The target is a RelE/ParE family toxin (or possibly one domain of it) from a type II toxin-antitoxin system in Cyclobacteriaceae. The site spanned a strand near its N-terminus and two helical stretches, one rich in basic side chains and the other in acidic ones.

Target sequence: MGKPEIIWDVKARNSLKKQIDHIKKDSLQAAEKIRDDIFDILDDLPANPLKFPSDKFKTDNDGNSRAFEKHGLRIAYLVSESYIKILRVRHVKQEPQQY

Starting antibody Fv: VH: QVQLQQSGAELVKPGASVKLSCKASGYTSPNYQWYWVKQRPGQGLEWIGEIGPGSGNTNFNEKFKSKATLTVDKSSSTAYMQLSSLTSEDSAVYYCTRGFLDYYWGQGTLVTVSA VL: DIQMTQSPASLSVSVGETVTITCRASENIDDELAWYQQKQGKSPQLLVYAGDQLADGVPSRFSGSGSGTQYSLKINSLQSEDFGSYYCQHYLNRGSTFGGGTKLEIK

Here is the predicted structure of the unmutated complex.
Amino acid sequence: MGKPEIIWDVKARNSLKKQIDHIKKDSLQAAEKIRDDIFDILDDLPANPLKFPSDKFKTDNDGNSRAFEKHGLRIAYLVSESYIKILRVRHVKQEPQQY
Amino acid sequence: QVQLQQSGAELVKPGASVKLSCKASGYTSPNYQWYWVKQRPGQGLEWIGEIGPGSGNTNFNEKFKSKATLTVDKSSSTAYMQLSSLTSEDSAVYYCTRGFLDYYWGQGTLVTVSA
Amino acid sequence: DIQMTQSPASLSVSVGETVTITCRASENIDDELAWYQQKQGKSPQLLVYAGDQLADGVPSRFSGSGSGTQYSLKINSLQSEDFGSYYCQHYLNRGSTFGGGTKLEIK
């Protein structure tokens, strides 16, 4: 059995793309760095899926819903036996919502 | 910027195999899937299958499951597709692509199967 | 496997007209749908992703809409450079299907 695969909720994928595209309007270099830094974290995540804390915004969290923050973005994910699913991407200054 | 450069046109005989390549330049993530698309002359786009560069896991359109083999060389950022037991139905342009934040397509590789 | 039914297969229209191309998925695809334009002899170019999001550099006369199983691409006030072929694509995390395509020709 290999390491779990990263998969994406479509709304999380769209939100990350929108955030990166917004930054790109002001600075291509900043957008590329933010993108690269986030994907460096995601590339390493399958080796230690529980590295980041439980997501406090996830209702009925059994400890498998996790989140990290990088470059002002909060990225929530679910750990499962065969995959890591990216559930939500938001800017940390946006009003947090339970989910 | 990420660019996908595909290998050159192939002229091959029926029954042979061919191995096509697609090299990415620029930063690429193991989480970006490589996938391959077939287009016969004057016809539409047909998804062949995909491979995860980090995991190496594959998923195929059932039509191509016994026809295509996908591999990735992580050190050179190059994806490969081998097509086996070629027939005239395999004559097409083959595209590689990576689809996520930055949708990139290669220029296509023409494969012509001719007796 | 998800089937994508794209219609119409072809359209013959004049510059300045408005066209709508549709795709129906055999099951709910939860906005995991893209639209592509392909000019003769060229690679496909992304127009719309996630059902309704315009890709960078795509003119605002293009718009995507829909949800669930029914999606549309609308082109307002057609320009001469808009003629070509259009494809919808469903993509799951581990798979994909294209619609049959729509050839948009000048009348």
């Amino acid at each position: 059995m290999g390491k779990p695969e990263i998969i994406w909720d479509v709304k999380a994928r769209n939100s990350l793309k929108k955030q990166i595209d917004h930054i790109k309007k002001d600075s291509l270099q900043a957008a590329e760095k933010i993108r690269d830094d986030i994907f460096d974290i995601l590339d390493d995540l399958p080796a230690n899926p529980l590295k980041f804390p439980s997501d406090k915004f996830k209702t009925d969290n059994d400890g498998n819903s996790r989140a990290f923050e990088k470059h002002g973005l909060r990225i929530a994910y679910l750990v499962s036996e065969s995959y890591i699913k990216i559930l939500r991407v938001r800017h940390v200054k946006q009003e947090p919502q339970q989910y | 910027q990420v660019q996908l450069q595909q290998s050159g046109a192939e002229l091959v005989k029926p029954g042979a195999s061919v191995k096509l390549s697609c090299k990415a330049s620029g930063y690429t993530s193991p989480n970006y899937q490589w996938y391959w698309v077939k287009q016969r002359p004057g016809q539409g786009l047909e998804w062949i299958g995909e491979i995860g560069p980090g995991s190496g896991n594959t998923n195929f359109n059932e039509k191509f499951k016994s026809k295509a083999t996908l591999t990735v060389d992580k050190s050179s950022s190059t994806a490969y597709m081998q097509l086996s037991s070629l027939t005239s139905e395999d004559s097409a342009v083959y595209y590689c692509t990576r689809g996520f934040l930055d949708y990139y397509w290669g220029q296509g590789t023409l494969v012509t199967v001719s007796a | 496997d998800i089937q994508m039914t794209q219609s119409p297969a072809s359209l013959s229209v004049s510059v300045g007209e408005t066209v709508t191309i549709t795709c129906r998925a055999s099951e709910n695809i939860d906005d995991e749908l893209a639209w592509y334009q392909q000019k003769q002899g060229k690679s496909p170019q992304l127009l719309v992703y996630a059902g309704d999001q315009l890709a960078d550099g795509v003119p605002s006369r293009f718009s995507g809409s829909g949800s669930g199983t029914q999606y549309s691409l609308k082109i307002n006030s057609l320009q001469s450079e808009d003629f070509g072929s259009y494809y919808c694509q469903h993509y799951l995390n581990r798979g994909s299907t294209f619609g049959g395509g729509t050839k948009l020709e000048i009348k």

Numbering runs sequentially along each chain, not by an antibody scheme. The structures, and every gain, loss or tie in binding, were computed rather than measured.

## Round 1: VL Tyr49Leu + Asn93Gly

VL Tyr49, a framework residue, lay against target Lys17, while VL Asn93 in CDR-L3 touched target Ile7 and hydrogen-bonded to the Trp8 backbone. One would expect the double mutant to bind far more weakly than the starting design, which remained the working design. No reliable pose emerged. Glycine cannot make that side-chain hydrogen bond, but either mutation could have been responsible.

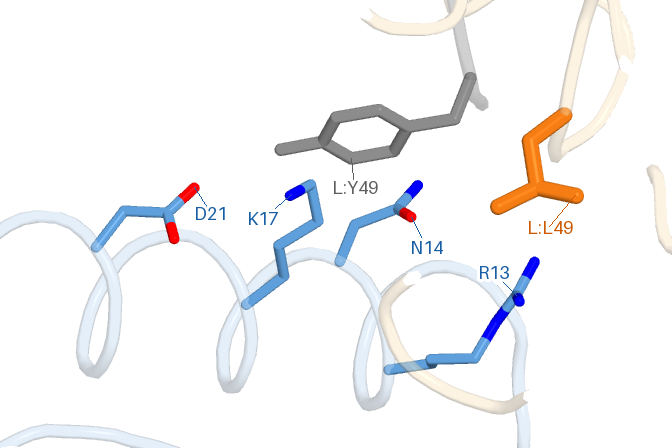
VL Tyr49Leu near target Arg13, Asn14, Lys17 and Asp21, with the old side chain gray, the new one orange and target residues blue. The close-ups each come from a single predicted structure, whose polar contacts are dashed; the text counts only contacts that most of the models share.

## Round 2: VH Leu101Ala + VL Tyr49Glu + Asp56Asn

VH Leu101 in CDR-H3 packed against target Leu16, Lys17 and Phe39. VL Tyr49 touched Lys17, and VL Asp56 in CDR-L2 paired with target Lys24 while sitting near the like-charged Asp21. As for this trio, predicted binding ended up about the same, and it was not kept. Ala101 only grazed target Arg13 and Asn56 had no stable contact, but Glu49 formed a salt bridge with Lys17, perhaps offsetting the losses.

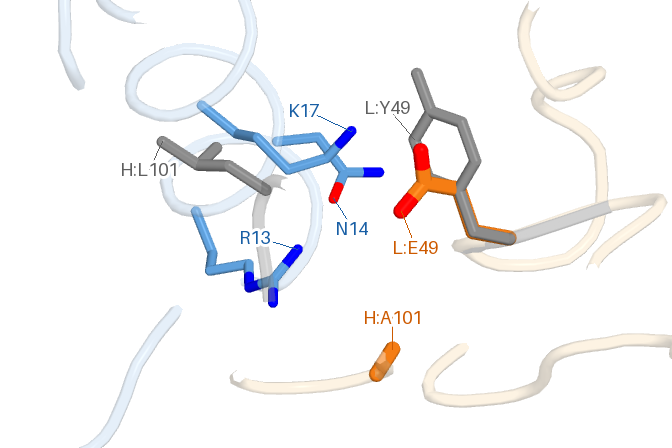
VH Leu101Ala + VL Tyr49Glu near target Arg13, Asn14 and Lys17, with the old binder superposed on the new pose.

## Round 3: VH Ser29Tyr + VL Glu32Leu

VH Ser29 in CDR-H1 touched target Phe39 and hydrogen-bonded to Asp43, and VL Glu32 in CDR-L1 rested on target Val10. The mutant was predicted to bind less avidly than the working design and was dropped. Its pose was too uncertain to read. Tyrosine may have been too bulky a replacement for serine, though the two mutations were not separated.

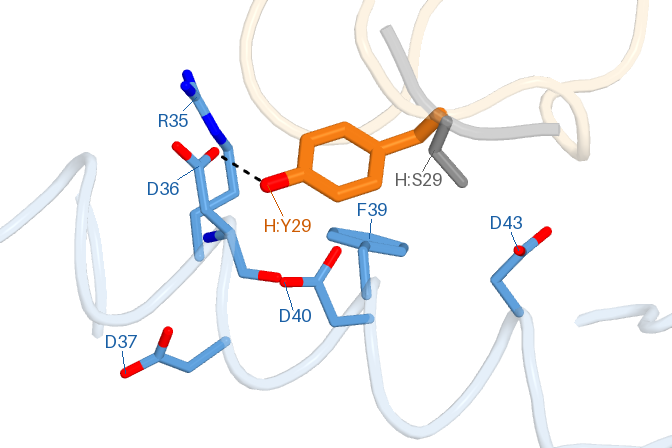
VH Ser29Tyr near target Asp36, Phe39, Asp40 and Asp43.

## Round 4: VH Ser55Asn

VH Ser55 in CDR-H2 hydrogen-bonded to target Glu5. The mutation yielded a binder modelled to grip just as firmly, and the working design stood. Asn55 hardly reached Glu5, which suggested that the serine's hydrogen bond was dispensable.

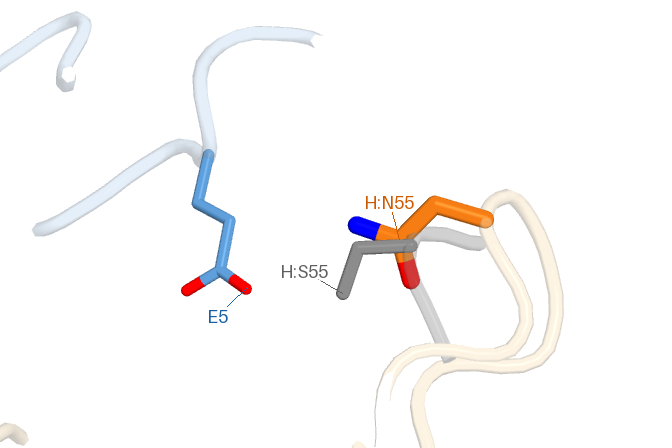
VH Ser55Asn beside target Glu5.

## Round 5: VH Asn31Met + Phe100Tyr

VH Asn31 in CDR-H1 touched target Ile6 and Phe39 and hydrogen-bonded to Asp43. VH Phe100 in CDR-H3 packed against target Trp8, Arg13 and Phe39. With both mutations, the complex was predicted to form about as readily, and neither was kept. Met31 reached target Leu42 and Tyr100 hydrogen-bonded to Trp8, but both VH 29 and 31 lost their hydrogen bonds to Asp43. The gains and losses may have cancelled.

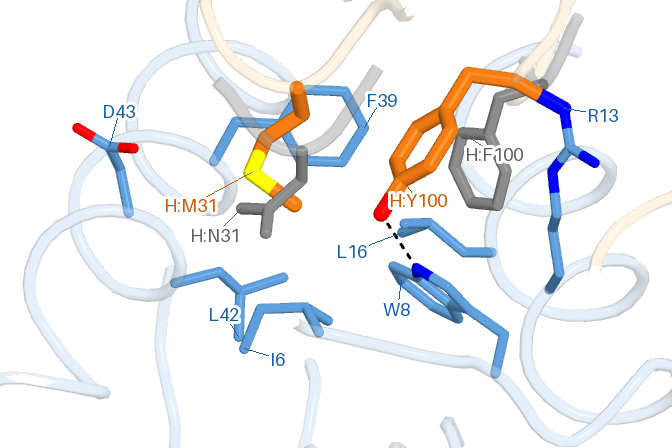
VH Asn31Met + Phe100Tyr among target Ile6, Trp8, Arg13, Phe39, Leu42 and Asp43.

## Round 6: VH Tyr103Thr + VL Tyr49Gly

VH Tyr103 in CDR-H3 packed against target Arg13 and hydrogen-bonded to it, while VL Tyr49 lay on Lys17. Here's what removing both rings did: it left predicted affinity about unchanged, so the working design stayed. Thr103 made no lasting contact and Gly49 only brushed target Asn14. Apparently neither ring was essential, which cast suspicion on Asn93Gly in round 1.

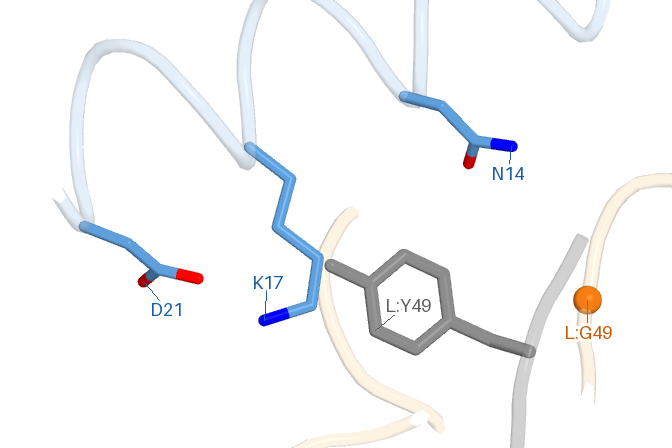
VL Tyr49Gly near target Asn14, Lys17 and Asp21.

## Round 7: VH Tyr103Lys

This mutation replaced the same tyrosine, the partner of target Arg13, on its own. One would expect the variant to bind far more weakly than the working design, and it was discarded. There was no trustworthy pose. Since threonine had been tolerated, the likelier problem was placing a positive charge near target Arg13 and Lys17.

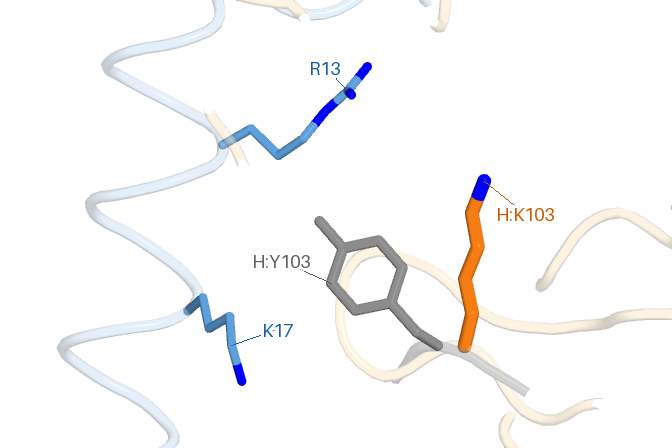
VH Tyr103Lys near target Arg13 and Lys17.

## Round 8: VL Asn93Leu

VL Asn93 touched target Ile7 and hydrogen-bonded to the Trp8 backbone. With leucine there, the binder ended up binding worse in the prediction, so asparagine stayed. The model gave no dependable pose. Leucine is similar in size but lacks the amide, so this result and round 1 both pointed to the hydrogen bond as a likely anchor.

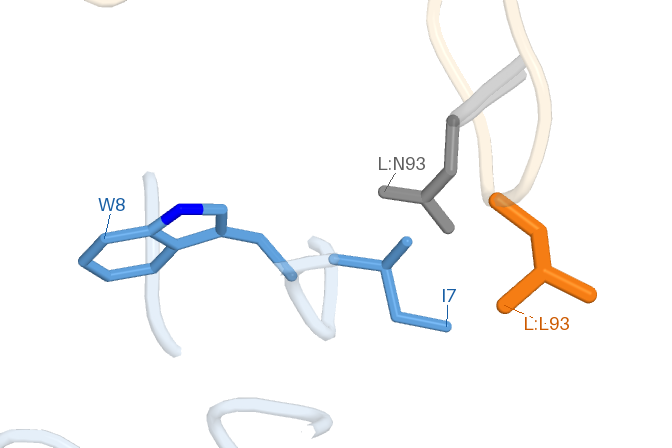
VL Asn93Leu beside target Ile7 and Trp8.

## Round 9: VH Asn31Phe + Gln33Phe + VL Ala55Asp

VH Asn31 touched target Ile6, Phe39 and Asp43, VH Gln33 in CDR-H1 grazed Glu5, and VL Ala55 in CDR-L2 had no stable contact. The triple mutant was predicted to bind more avidly and became the working design. Phe31 packed against target Ile6, Phe39 and Leu42, Asp55 formed a salt bridge with Lys17, and Phe33 made no steady contact. A ring on a hydrophobic patch and an acid beside a lysine were both plausible gains, but the credit could not be divided.

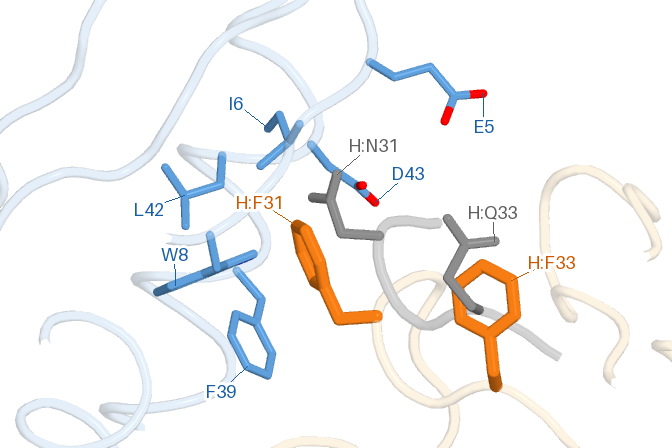
VH Asn31Phe + Gln33Phe near target Glu5, Ile6, Trp8, Phe39, Leu42 and Asp43.

## Round 10: VH Leu101Tyr

VH Leu101 now packed against target Arg13, Leu16, Lys17, Arg35 and Phe39, with a backbone hydrogen bond to Lys17. Tyrosine yielded a binder modelled to grip less firmly, and it was rejected. Tyr101 reached target Ile20 but lost Arg35, Phe39 and the hydrogen bond. Given that alanine had been tolerated in round 2, albeit with other mutations, the ring may simply have fitted poorly between the helices.

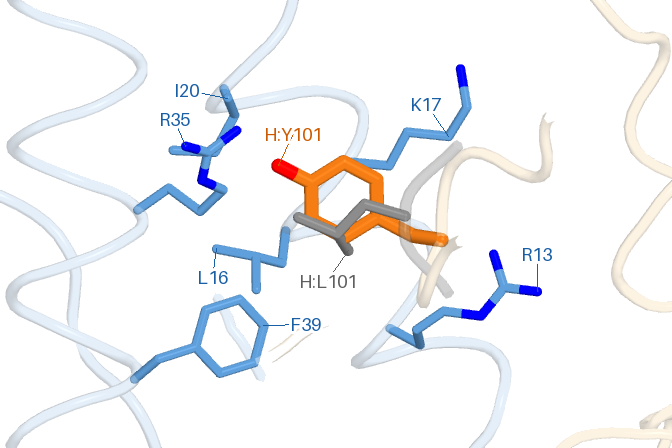
VH Leu101Tyr among target Arg13, Leu16, Lys17, Ile20, Arg35 and Phe39.

## Round 11: VL Leu92Ser

VL Leu92 in CDR-L3 packed against target Val10. After the mutation, the complex was predicted to form more readily, and Ser92 joined the working design. The serine scarcely touched Val10. Elsewhere, VH Ser55 gained a hydrogen bond to target Glu5, while VH Pro30 and Phe100 lost contacts with Asp43 and Arg13, respectively. These shifts did not clearly explain the gain.

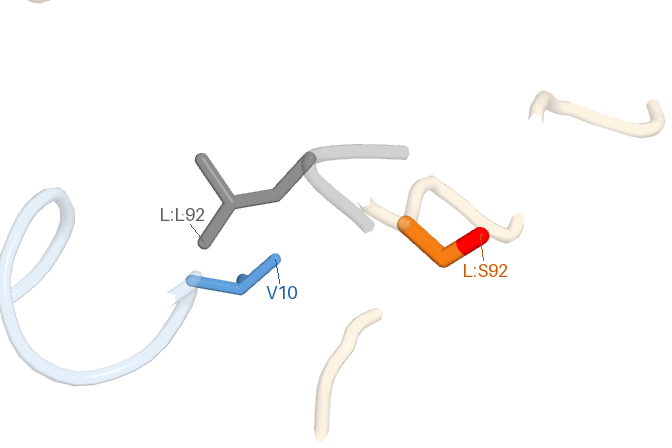
VL Leu92Ser beside target Val10, with the old binder superposed on the new pose.

## Round 12: VH Pro30Asn + Asn57Arg

VH Pro30 in CDR-H1 only brushed target Asp43, and VH Asn57 in CDR-H2 hydrogen-bonded to target Glu5. Here's what the pair did: it raised predicted affinity, and both mutations were carried forward. Arg57 formed a salt bridge with Glu5, while Asn30 had no stable contact. The charge pairing was the more obvious explanation, although replacing proline could also have changed the loop.

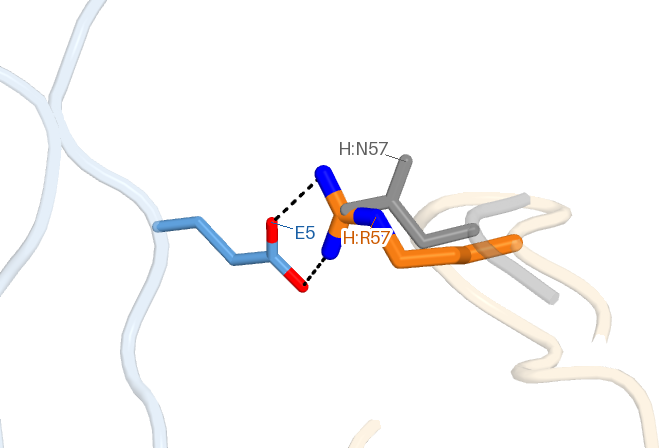
VH Asn57Arg beside target Glu5.

## Round 13: VH Phe31Tyr

VH Phe31 sat against target Ile6, Trp8, Phe39 and Leu42. One would expect the tyrosine variant to bind about as tightly, and phenylalanine was retained. Tyr31 hydrogen-bonded to target Asp43, including its backbone, but lost Trp8 and Leu42. It seemed an even trade of hydrophobic packing for polar contact.

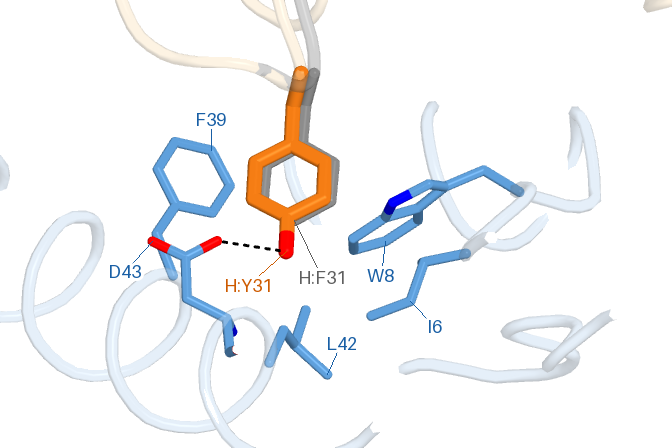
VH Phe31Tyr among target Ile6, Trp8, Phe39, Leu42 and Asp43.

## Round 14: VL Asp30Tyr + Ala50Gln

VL Asp30 in CDR-L1 formed a salt bridge with target Lys11, and VL Ala50 in CDR-L2 touched Asn14. As for this pair, predicted binding ended up far worse, and both were dropped. Gln50 hydrogen-bonded to Asn14, but Tyr30 made no steady contact, and VL Tyr49, Asp56 and Tyr91 lost contacts with target Lys18, Asp21 and Val10, respectively. The missing salt bridge, crowding at position 50, or both could have been responsible.

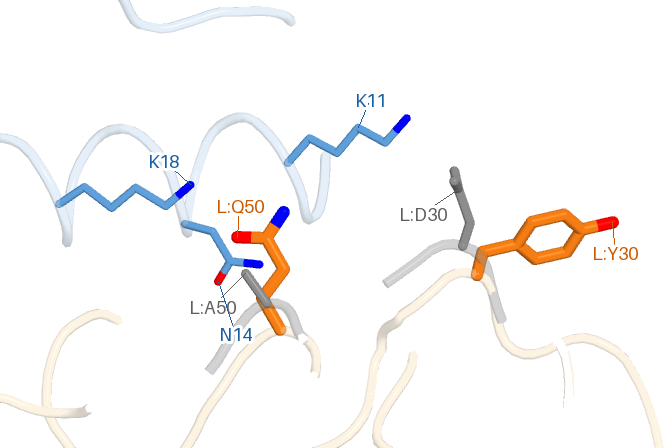
VL Asp30Tyr + Ala50Gln near target Lys11, Asn14 and Lys18.

## Round 15: VH Phe31Tyr + Tyr103Phe

VH Phe31 occupied the hydrophobic patch around target Phe39, while VH Tyr103 by now only grazed Arg13. The mutant was predicted to bind far less avidly, and the working design held. Tyr31 again hydrogen-bonded to target Asp43, and Phe103 packed against Lys17. Because Phe31Tyr alone had been neutral, Tyr103Phe or the combination was implicated. Threonine, which also has a hydroxyl, had been tolerated at 103, but the contacts did not explain so large a drop.

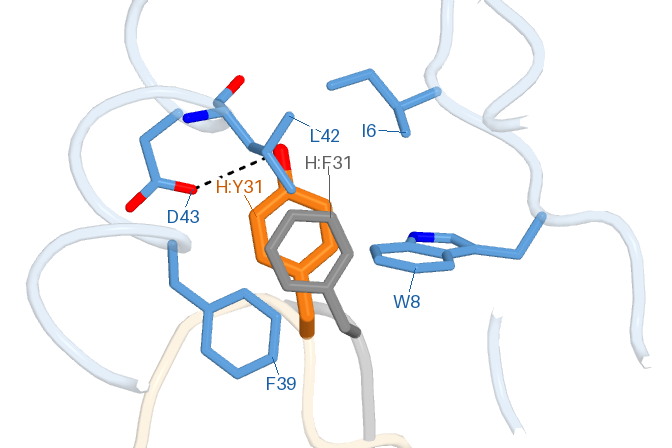
VH Phe31Tyr near target Ile6, Trp8, Phe39, Leu42 and Asp43.

## Round 16: VH Ser29Tyr

VH Ser29 rested against target Phe39. On its own, Ser29Tyr yielded a binder modelled to grip less firmly, and it was not kept. Tyr29 still touched Phe39, added packing on Asp43 and hydrogen-bonded to Asp40, so the contacts did not account for the loss. Together with round 3, this suggested that the loop accommodated tyrosine poorly here.

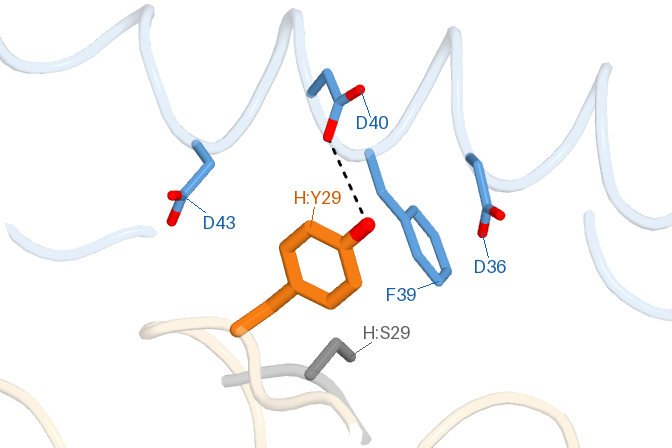
VH Ser29Tyr near target Asp36, Phe39, Asp40 and Asp43.

## The final design and what the target wants

The best design was the one from round 12, carrying VH Pro30Asn + Asn31Phe + Gln33Phe + Asn57Arg and VL Ala55Asp + Leu92Ser. It was predicted to bind far better than the start, with a confidently modelled interface.

Final sequence: VH: QVQLQQSGAELVKPGASVKLSCKASGYTSNFYFWYWVKQRPGQGLEWIGEIGPGSGRTNFNEKFKSKATLTVDKSSSTAYMQLSSLTSEDSAVYYCTRGFLDYYWGQGTLVTVSA VL: DIQMTQSPASLSVSVGETVTITCRASENIDDELAWYQQKQGKSPQLLVYAGDQLDDGVPSRFSGSGSGTQYSLKINSLQSEDFGSYYCQHYSNRGSTFGGGTKLEIK

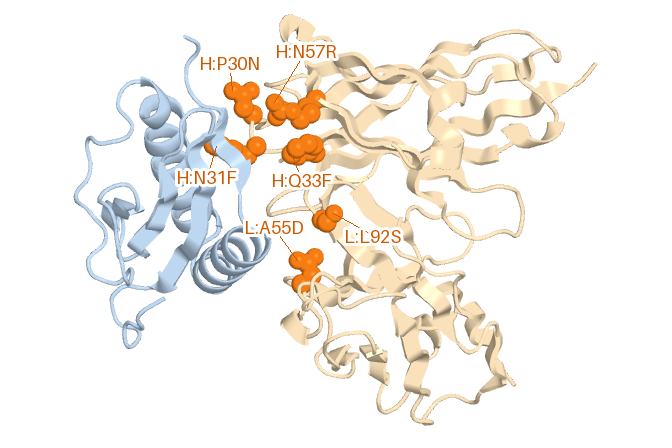
The whole final complex, with the target pale blue, the binder pale orange and side chains that differ from the start as orange spheres.

The predictions favored a hydrophobic center supplied by VH: an aromatic at 31 (Phe or Tyr) against target Ile6 and Phe39, Phe100 against Trp8, Arg13 and Phe39, and Leu101 against Leu16, Lys17 and Arg35. VH Tyr27 and Tyr32 and VL Tyr91 added packing but were never varied.

Around that center, the favored design matched charges. VH Arg57 paired with target Glu5, while VL Asp30, VL Asp55 and VH Asp102 paired with Lys11, Lys17 and Lys24, respectively, though none of these pairs was tested in isolation. The predictions also favored the amide of VL Asn93 against the target Trp8 backbone, and serine over leucine at VL 92. VH 55 and VL 49 looked more forgiving.

The mutations to avoid, by these predictions, were tyrosine at VH 29 or 101, lysine and probably phenylalanine at VH 103, replacing VL Asn93 with a side chain unable to hydrogen-bond, and VL Asp30Tyr + Ala50Gln together.